# Reading an antibody interface with MOCS2A

The target is MOCS2A from Neoheterodontei: MGELVKITVLFFAKSRELVGNKSSELEVKSDVRPTDLLQSIISKHNSLQILSGSLLLSINEDYVDINSEEIVSLKSGDTVAVIPPISGG

The starting binder is an antibody Fv: VH: QVQLVQSGSEVKKPGASVKVSCKASGYKFSGRIVSWVRQAPGQGLEWMGWILPIVGSTKYGNNLQGRVTVTTDTSTATAYMEVRSLTSDDTAVYYCARDNFPLSPTGPDVWGQGTLVTVSS VL: DVVMTQSPLSLPVTLGQPASISCRSSQSLLDDDGDDLLNWFQQRPGQSPRRLIYKLSNRDSGVPDRFSGSGSGTTFTLKISRVEAEDVGIYYCMQAHDYRLTFGQGTKVEIK

Here is the predicted structure of the unmutated complex.
Amino acid sequence: MGELVKITVLFFAKSRELVGNKSSELEVKSDVRPTDLLQSIISKHNSLQILSGSLLLSINEDYVDINSEEIVSLKSGDTVAVIPPISGG
Amino acid sequence: QVQLVQSGSEVKKPGASVKVSCKASGYKFSGRIVSWVRQAPGQGLEWMGWILPIVGSTKYGNNLQGRVTVTTDTSTATAYMEVRSLTSDDTAVYYCARDNFPLSPTGPDVWGQGTLVTVSS
Amino acid sequence: DVVMTQSPLSLPVTLGQPASISCRSSQSLLDDDGDDLLNWFQQRPGQSPRRLIYKLSNRDSGVPDRFSGSGSGTTFTLKISRVEAEDVGIYYCMQAHDYRLTFGQGTKVEIK
């Protein structure tokens, strides 16, 4: 279904610094590609554009592949996290 | 039920390498970090590194001097940890454990049974 | 590097009596949400570690309520209100908020 649901978006590290808040609420379609979900978040929080292409998403604590064509199903109350790259050595 | 099952014990000579496997079941393997922790006999826990399988990102402990490589095979839901150039100081039980930095900074919640690696001349 | 220091390293206890384990961090473990990111693990003899307490005071699933965690600043405490025979083992504090896991040295609890 393509109905709208209300999600909580969490920001971490550099993404929290750029947005200026630890969280935000967003209405999105319940069935969405990960890349479209990220774009909706960036559209609301334009300061994140500087990190575009390097951000990770998680949905309810599970990381998702931004480039997946697989539709994810969201429901009201779901938590989506926007995470800067966590690579290192 | 969430489970991590590790490969069996190994005996190695100094200078050799060892690769321990960790097969996951009961959760979305690609979406969670796998951490590796070792414990020398009679000693405490030492974190070795982690991998996030979905993107292949890794981080390693400072004391391992580039000798450790962690990898995954998402098609078999298996994580691997390799230690090269073994010495007797690498004798330990090696654990894999499920983790989820930075989203859940609560540490590993599910642990494998451990794999004893003995390095002796 | 964050250093985690436990005391005592060996804790002989009497069944039915309380026990207390201390952990000190070399720096604050508060995250941006005000949570202390201090966790406790139990390792029974011959077994893998098990998470007991996360974020200072939250008991993990299946952990008896005789276990409690507390602390402030850089000093943290794990308490067992009434020690049982199954509580024998090694207890570790651990921090994880900086993408690196750091464990204390462990405290061996045994029945005297």
């Amino acid at each position: 279904m393509g109905e709208l649901v209300k999600i909580t978006v969490l920001f971490f590290a550099k993404s929290r610094e750029l947005v200026g808040n630890k969280s935000s609420e967003l209405e999105v379609k319940s069935d969405v590609r990960p890349t479209d979900l990220l774009q909706s978040i960036i559209s609301k929080h334009n300061s994140l554009q500087i990190l575009s292409g390097s951000l990770l998403l998680s949905i309810n604590e599970d990381y998702v592949d931004i480039n997946s064509e697989e539709i994810v199903s969201l429901k009201s109350g779901d938590t989506v996290a926007v995470i800067p790259p966590i690579s290192g050595g | 039920q969430v489970q991590l099952v590790q490969s069996g014990s190994e005996v190695k000579k100094p200078g050799a390498s060892v690769k321990v496997s960790c097969k996951a079941s009961g959760y979305k393997f690609s979406g969670r970090i796998v951490s590796w922790v070792r414990q020398a006999p009679g000693q405490g826990l030492e974190w070795m590194g982690w991998i996030l399988p979905i993107v292949g990102s890794t981080k390693y402990g400072n004391n391992l001097q580039g000798r450790v490589t962690v990898t995954t095979d998402t098609s078999t839901a298996t994580a691997y940890m390799e230690v090269r150039s073994l010495t007797s100081d690498d004798t330990a039980v090696y654990y894999c454990a499920r983790d989820n930095f930075p989203l859940s900074p609560t540490g590993p919640d599910v642990w494998g049974q451990g794999t004893l690696v003995t390095v002796s001349s | 590097d964050v250093v985690m220091t436990q005391s005592p390293l060996s804790l002989p206890v009497t069944l039915g009596q309380p026990a207390s384990i201390s952990c000190r961090s070399s720096q604050s473990l508060l995250d941006d949400d005000g949570d202390d990111l201090l966790n406790w693990f139990q390792q029974r003899p011959g077994q893998s570690p098990r998470r007991l307490i996360y974020k200072l005071s939250n008991r993990d699933s299946g952990v008896p309520d005789r276990f409690s965690g507390s602390g402030s600043g850089t000093t943290f405490t794990l308490k067992i209100s009434r020690v049982e025979a199954e509580d024998v083992g090694i207890y570790y504090c651990m921090q994880a908020h900086d993408y690196r896991l750091t464990f204390g040295q462990g405290t061996k609890v045994e029945i005297k």

The site on the target includes strand residues F12, L56, S58 and I83, an acidic loop from E61 to D65 with Y63 at its centre, the C-terminal tail from I86 to G88, and a basic patch at R16 and K22. Binder residues are marked heavy or light, and numbering runs sequentially along each chain instead of following an antibody scheme.

At the start, all three heavy CDR loops meet target Y63, while heavy W50 and light Y99 rest against target I86. Light D33 forms salt bridges with the basic patch.

Every structure and effect described here is computed, and none comes from a binding measurement. Each step makes one substitution in the parent sequence, meaning the best design so far, and is judged against it.

## CDR-H1 and the acidic loop

Step 1 is S to I at heavy position 30, where the serine has no lasting contact with the target. Is this predicted to be a neutral change as far as binding goes?

Result: Yes, about neutral, and the parent sequence stays. Isoleucine finds no partner either, which probably explains the indifference. Elsewhere, a hydrogen bond from the heavy F101 backbone to target Y63 drops out at no evident cost.

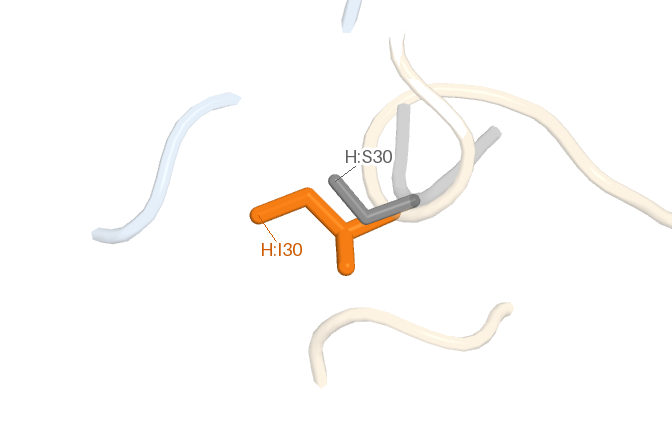
S to I at heavy position 30 is shown with the old side chain in gray and the new in orange; target residues, blue in the close-ups, are too distant to appear here. Throughout, dashed lines are the polar contacts of just the one model drawn; some don't hold up in repeat predictions, and the text doesn't count them.

Step 2 is G to D at heavy position 31, whose backbone hydrogen bonds to the backbone of target Y63. Is the aspartate variant predicted to be the better binder?

Result: No, it is predicted to be worse, and glycine stays. The model cannot place this variant reliably, so its contacts are unknown. An added side chain may disturb the close backbone pairing, or its negative charge may be unwelcome near target D62.

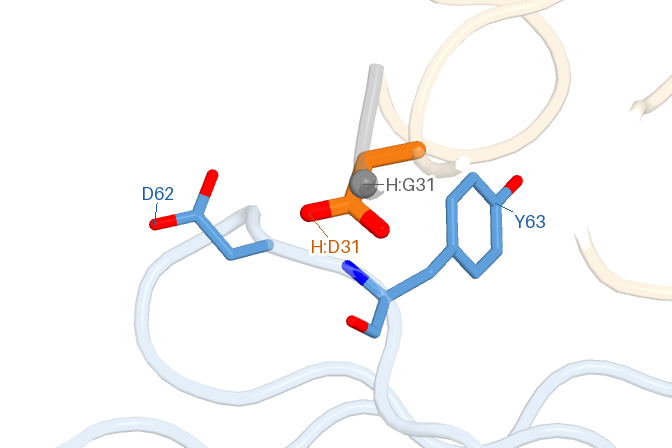
G to D at heavy position 31 is shown with target D62 and Y63.

## CDR-H2, from the tail to the acidic loop

Step 3 is S to T at heavy position 57, where the serine only grazes target S87. Is this expected to favour or disfavour binding?

Result: It does neither in the prediction, so serine remains. Threonine, with its extra methyl group, settles against target I86, but that contact apparently adds too little to matter.

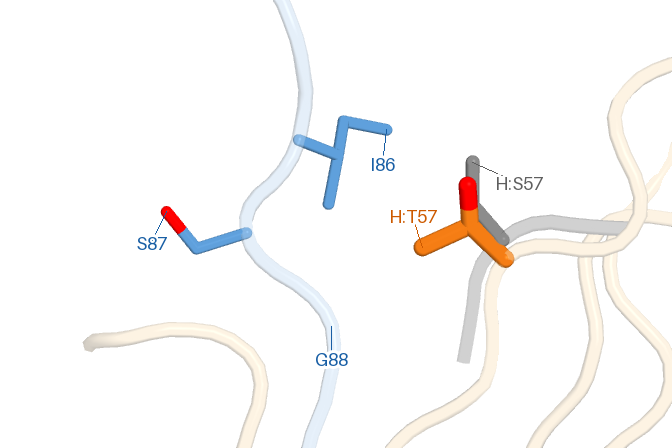
S to T at heavy position 57 is shown with target I86, S87 and G88.

Step 4 is I to V at heavy position 54, where the isoleucine lies against target Y63, V64 and D65. Is trimming this side chain neutral for predicted binding?

Result: No, it is predicted to be beneficial, and the variant becomes the parent sequence. Valine keeps target V64 and D65 but does not pack against Y63 in this model. It is still branched and hydrophobic, and being one carbon smaller may let it fit the loop more comfortably. The contacts alone do not explain the gain.

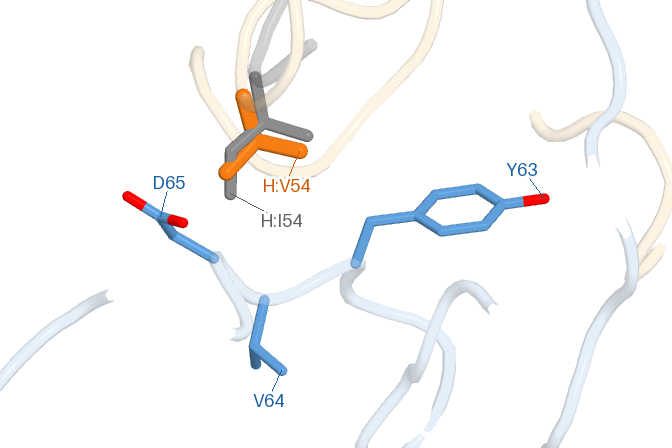
I to V at heavy position 54 is shown with target Y63, V64 and D65.

Step 5 is V to S at heavy position 55, where the valine makes a hydrophobic contact with target L56. Is the serine variant expected to bind better?

Result: No, it is predicted to be comparable, and valine is retained. The small polar serine hardly reaches target L56, which suggests that this contact contributes little.

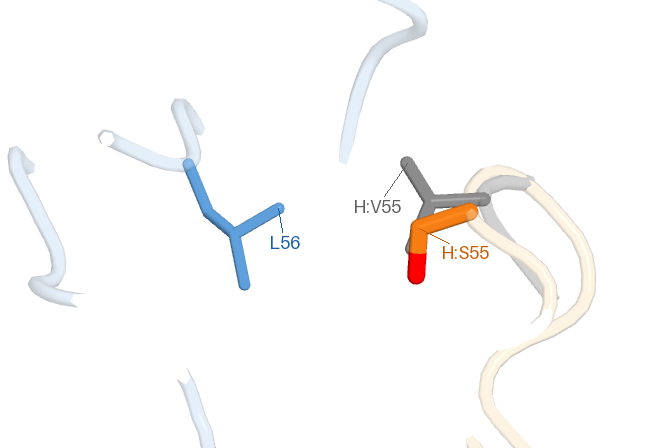
V to S at heavy position 55 is shown with target L56.

## Polar heavy-chain residues near target E61 and S87

Step 6 is N to D at heavy position 100 in CDR-H3. The asparagine hydrogen bonds to the backbone of target E61. Does the substitution favour or disfavour modelled binding?

Result: It disfavours binding in the model and is set aside. Aspartate holds no stable target contact. Heavy V55 also leaves target L56, while the light D32 backbone gains a hydrogen bond to target R16. The likely problem is that aspartate lacks the amide hydrogens asparagine can donate, and brings a negative charge to an acidic loop.

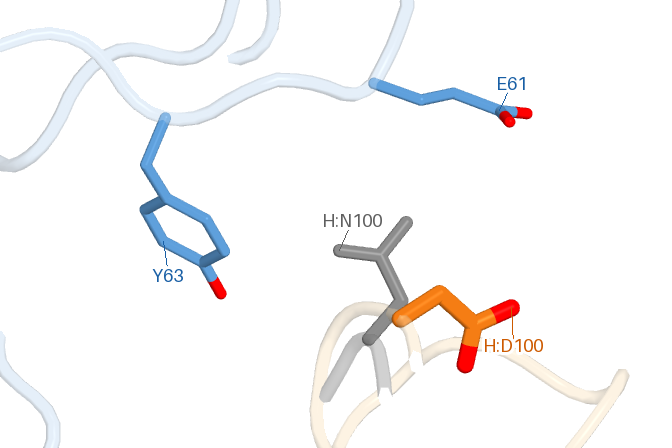
N to D at heavy position 100 is shown with target E61 and Y63.

Step 7 repeats S to T at heavy position 57, now with heavy V54 in place. The serine still only brushes target S87. Is the change predicted to be neutral in this setting?

Result: Yes, neutral, and the parent sequence is unchanged. Threonine now just skims target I86, and heavy K59 gains a hydrogen bond to the target S87 backbone. Either small hydroxyl-bearing side chain seems to suit this position.

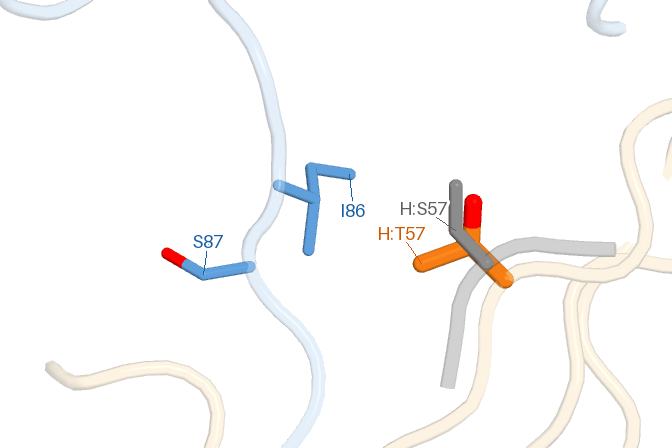
S to T at heavy position 57 is shown with target I86 and S87.

## Charged residues in CDR-L1 and CDR-H1

Step 8 is D to E at light position 32, where the aspartate makes only glancing contact with target R16 and K22. Is the glutamate variant predicted to be the better binder here?

Result: Yes, it is predicted to be better, and light E32 joins heavy V54 in the parent sequence. Glutamate lies against target R16 and hydrogen bonds to the backbone of target A13. Its extra methylene probably supplies the reach that aspartate lacks, while the negative charge still suits the basic patch.

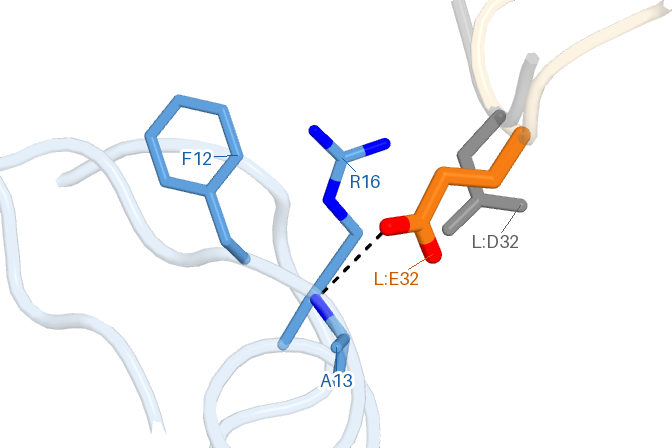
D to E at light position 32 is shown with target F12, A13 and R16.

Step 9 is R to K at heavy position 32. The arginine forms a salt bridge with target D62 and a hydrogen bond to the target E61 backbone. Is exchanging one positive residue for another expected to favour or disfavour binding?

Result: It strongly favours predicted binding, and heavy K32 is carried forward. Lysine keeps the same interactions, so the differences appear elsewhere. Heavy W50 and K59 now meet target S87, and heavy F101 takes over from heavy P102 against target I86. The slimmer lysine tip may let the heavy loops settle better against the tail, though the local contacts do not account for so large a gain.

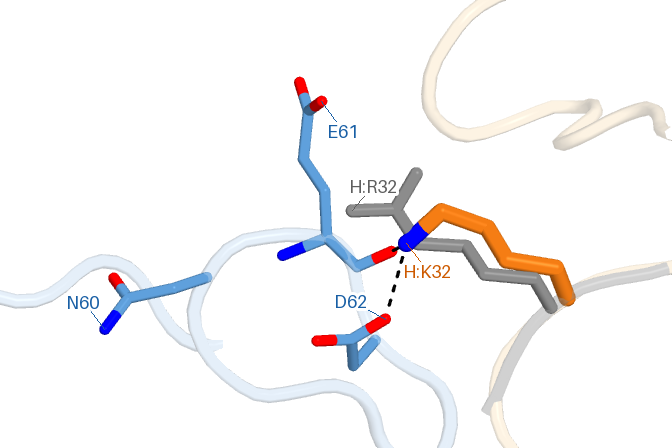
R to K at heavy position 32 is shown with target N60, E61 and D62.

## CDR-H3 and the strand surface

Step 10 is S to I at heavy position 104, where the serine is only just in contact with target E61. Is this neutral as far as computed binding goes?

Result: No, it is predicted to be highly detrimental, and serine stays. Isoleucine finds no regular partner. Heavy W50 and K59 come away from target S87, and heavy K59 loses a hydrogen bond to the target G88 backbone, although light E32 gains contact with target F12. A bulky branched residue may reshape CDR-H3 and shift the whole fit, so a position with little direct contact can still matter.

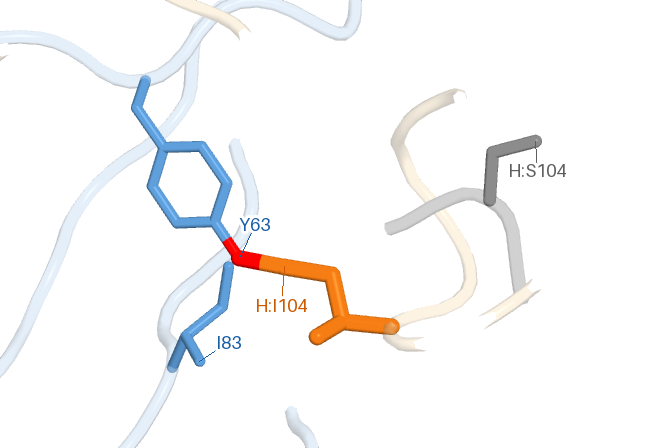
S to I at heavy position 104 is shown with target Y63 and I83, with the old binder overlaid on the new pose.

Step 11 is L to Q at heavy position 103. The leucine nestles among target F12, S58, E61, Y63 and I83. Is the glutamine variant predicted to bind better?

Result: No, it is predicted to be far worse and is dropped. Glutamine touches target F12, E61 and A81 and hydrogen bonds to S58, but gives up Y63 and I83. Heavy K59 and N100 lose their bonds to the target backbone, and heavy W50 leaves target S87. The new hydrogen bond probably cannot repay the cost of burying a polar amide where leucine fits against hydrophobic side chains.

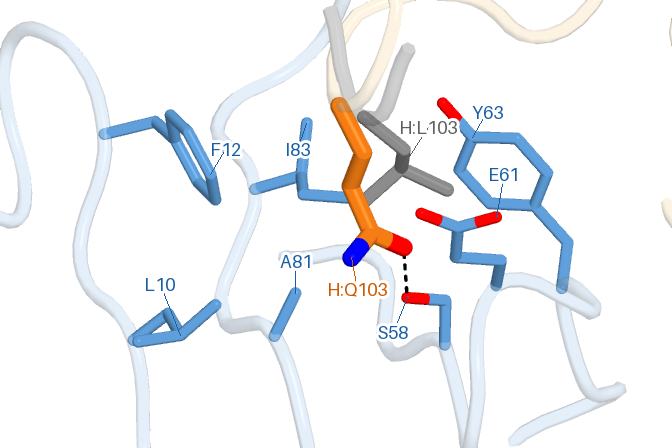
L to Q at heavy position 103 is shown with target residues including F12, S58, E61, Y63, A81 and I83.

## Around target Y63 and I86

Step 12 is L to F at heavy position 52, where the leucine rests on target Y63. Does an aromatic ring here favour or disfavour predicted binding?

Result: It strongly disfavours binding in the model, so leucine is kept. Phenylalanine reaches target L56 and I86 as well as Y63, and light D33 regains its salt bridge with target K22. However, heavy K28 parts from target D62, and heavy W50 and K59 from target S87. The larger ring may win its own contacts by pushing other parts of the interface apart.

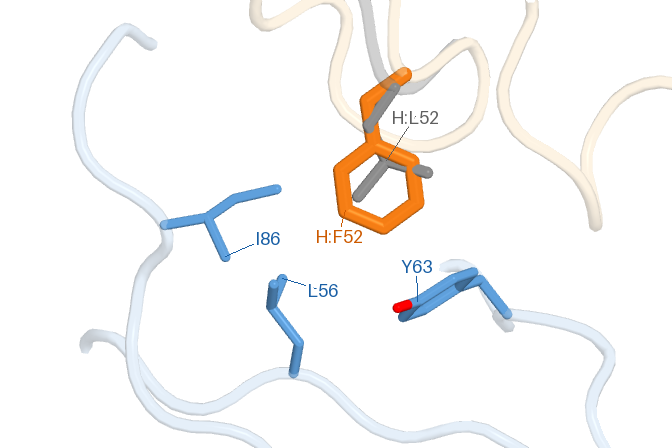
L to F at heavy position 52 is shown with target L56, Y63 and I86.

Step 13 is Y to P at light position 99 in CDR-L3, where the tyrosine leans on target I86. Is this expected to leave binding unchanged?

Result: No, the predicted loss is large, and tyrosine stays. Proline scarcely reaches target I86. Heavy P102 picks up that residue but loses target F12 and I83, and heavy W50 loses target S87. Removing the broad ring probably leaves the tail poorly supported, and proline may also distort its own loop.

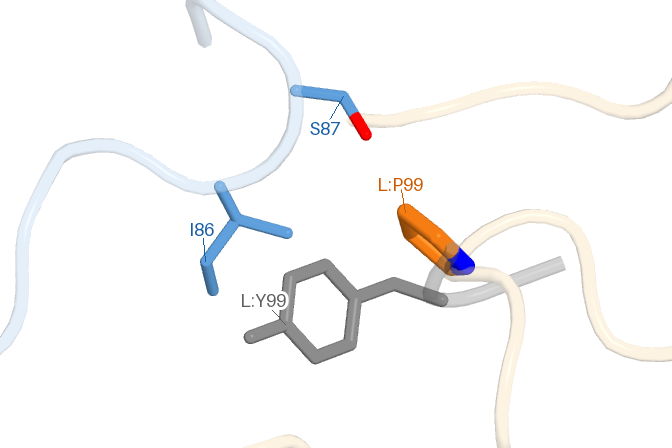
Y to P at light position 99 is shown with target I86 and S87.

Step 14 is L to V at heavy position 52, shortening the side chain that rests on target Y63. Is the valine variant the better binder in the prediction?

Result: No, it is predicted to be far worse and is not kept. Valine still contacts target Y63, heavy I33 joins it there, and light D33 pairs with target K22. Meanwhile, heavy K59 leaves target S87 and light E32 loses its bond to target A13. Since both a larger and a smaller hydrophobic residue fare badly, leucine's particular shape probably sets the spacing here.

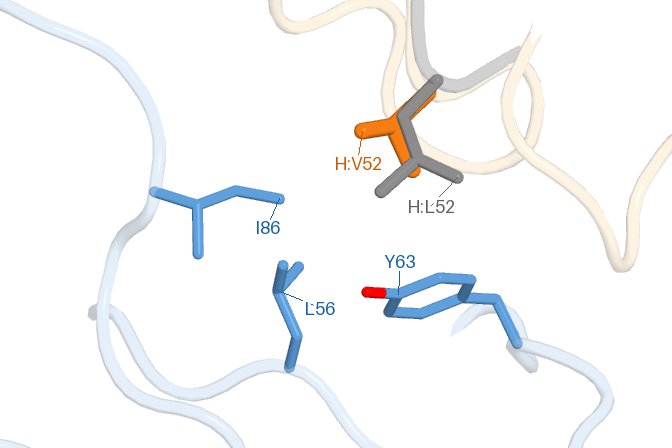
L to V at heavy position 52 is shown with target L56, Y63 and I86.

## CDR-H3 and CDR-H1 beside target E61 and Y63

Step 15 is P to A at heavy position 102, where the proline ring sits against target F12 and I83. Is alanine expected to favour or disfavour binding?

Result: It greatly disfavours predicted binding, and proline remains. Alanine lies against target E61 and Y63 instead. Heavy N100 switches from the backbone of target E61 to its side chain, and heavy F101 loses its hold on target Y63 and I86. New contacts from light E32 to target F12 and R16 do not compensate. Proline's rigidity likely holds CDR-H3 in a shape that positions its neighbours.

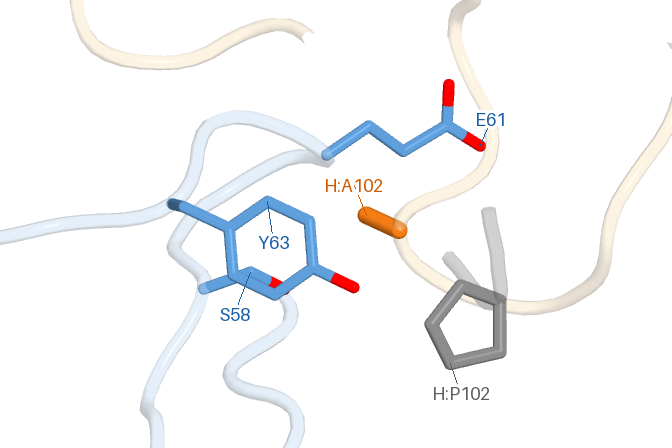
P to A at heavy position 102 is shown with target S58, E61 and Y63, with the old binder overlaid on the new pose.

Step 16 is N to Q at heavy position 100, lengthening the side chain that hydrogen bonds to the target E61 backbone. Is this neutral for modelled binding?

Result: No, it is predicted to be very detrimental, and asparagine stays. Glutamine only grazes target E61. Heavy P102 loses target F12, heavy L103 loses target S58, and heavy K59 loses target S87. Having an amide is apparently not enough, as it must also sit at a suitable distance from the backbone.

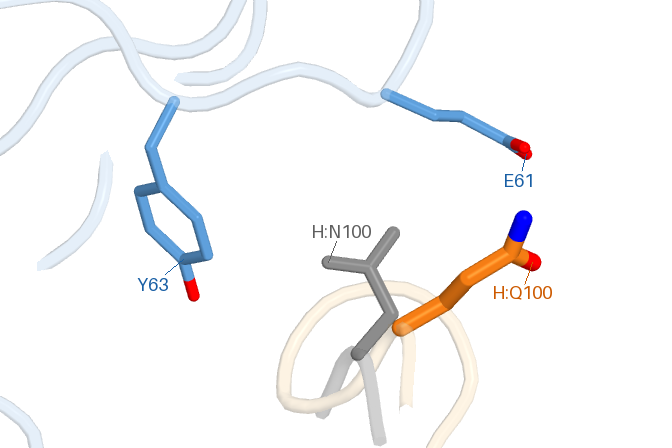
N to Q at heavy position 100 is shown with target E61 and Y63.

Step 17 is I to P at heavy position 33, where the isoleucine lightly brushes target Y63 and I86. Is the proline variant predicted to be the stronger binder?

Result: No, it is predicted to be much weaker and is discarded. Proline makes no persistent target contact. Heavy P102 gains target Y63 and I86, but heavy K59 and N100 lose their bonds to the target backbone and heavy W50 leaves target S87. Proline restricts the backbone and removes its amide hydrogen, which may deform the support for the neighbouring loops.

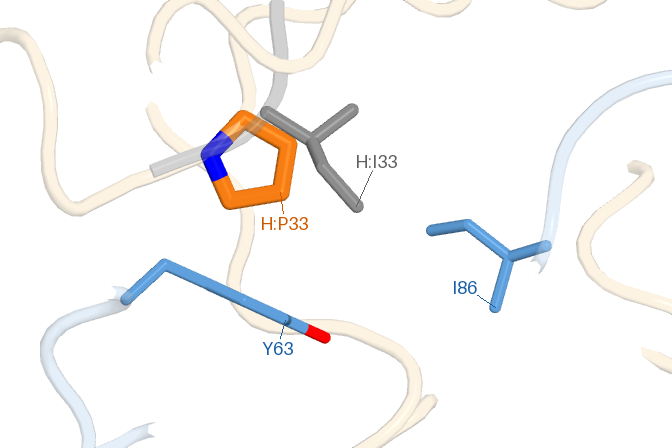
I to P at heavy position 33 is shown with target Y63 and I86.

Step 18 revisits N to D at heavy position 100, now with light E32 and heavy K32 present. The asparagine still bonds to the target E61 backbone. Does aspartate favour or disfavour predicted binding in this setting?

Result: It strongly disfavours binding in the model, and the parent sequence stands. The hydrogen bond is gone, the carboxylate sits near the similarly charged target E61, and heavy F101 loses target I86. Repulsion probably adds to the cost of the missing bond, which neither aspartate nor glutamine preserves.

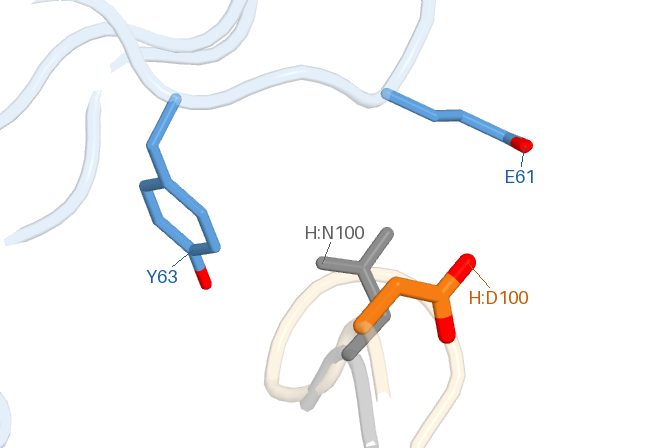
N to D at heavy position 100 is shown beside target E61 and Y63.

## The whole interface

The best design overall comes from step 9 and is predicted to bind far better than the start, with a confidently modelled interface. It carries I to V at heavy position 54, D to E at light position 32 and R to K at heavy position 32.

Its sequence is: VH: QVQLVQSGSEVKKPGASVKVSCKASGYKFSGKIVSWVRQAPGQGLEWMGWILPVVGSTKYGNNLQGRVTVTTDTSTATAYMEVRSLTSDDTAVYYCARDNFPLSPTGPDVWGQGTLVTVSS VL: DVVMTQSPLSLPVTLGQPASISCRSSQSLLDEDGDDLLNWFQQRPGQSPRRLIYKLSNRDSGVPDRFSGSGSGTTFTLKISRVEAEDVGIYYCMQAHDYRLTFGQGTKVEIK

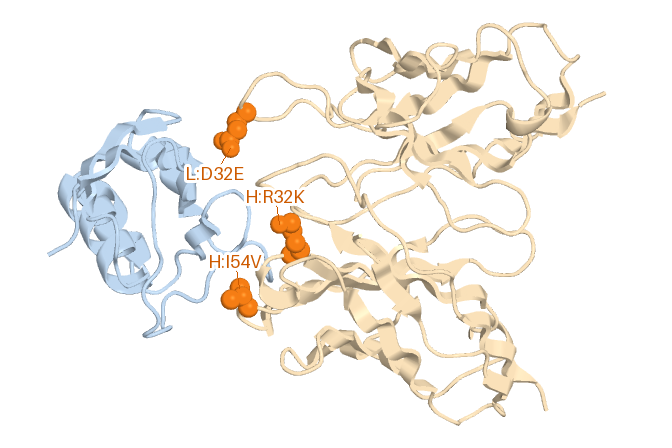
The final complex is shown with the target in pale blue, the binder in pale orange and the side chains that differ from the start as orange spheres.

Along the target's acidic loop, the predictions favour backbone hydrogen bonds and a complementary charge. That means glycine at heavy 31 pairing with target Y63, lysine at heavy 32 bridging to target D62, and asparagine at heavy 100 bonding to the target E61 backbone. Leucine at heavy 52 and valine at heavy 54 supply closely sized hydrophobic packing, and both touch target Y63 in the final model.

On the strand surface around target F12 and I83, the predictions favour a rigid proline at heavy 102 and a nonpolar leucine at heavy 103. At the tail, aromatic heavy W50, heavy F101 and light Y99 surround target I86 while heavy K59 holds target S87 and G88, although of these only light Y99 is tested by substitution. The basic patch suits acidic residues, with glutamate giving useful reach at light 32 beside light D33.

Heavy positions 30, 55 and 57 tolerate the substitutions tried. The predictions argue against negative charge at heavy 31 or 100, a longer amide at heavy 100, resizing heavy 52, alanine at heavy 102, a polar amide at heavy 103, branched bulk at heavy 104, and proline at heavy 33 or light 99. What they favour is fine adjustment of side-chain length and shape that keeps the charge or hydrophobic character each patch of the target already suits.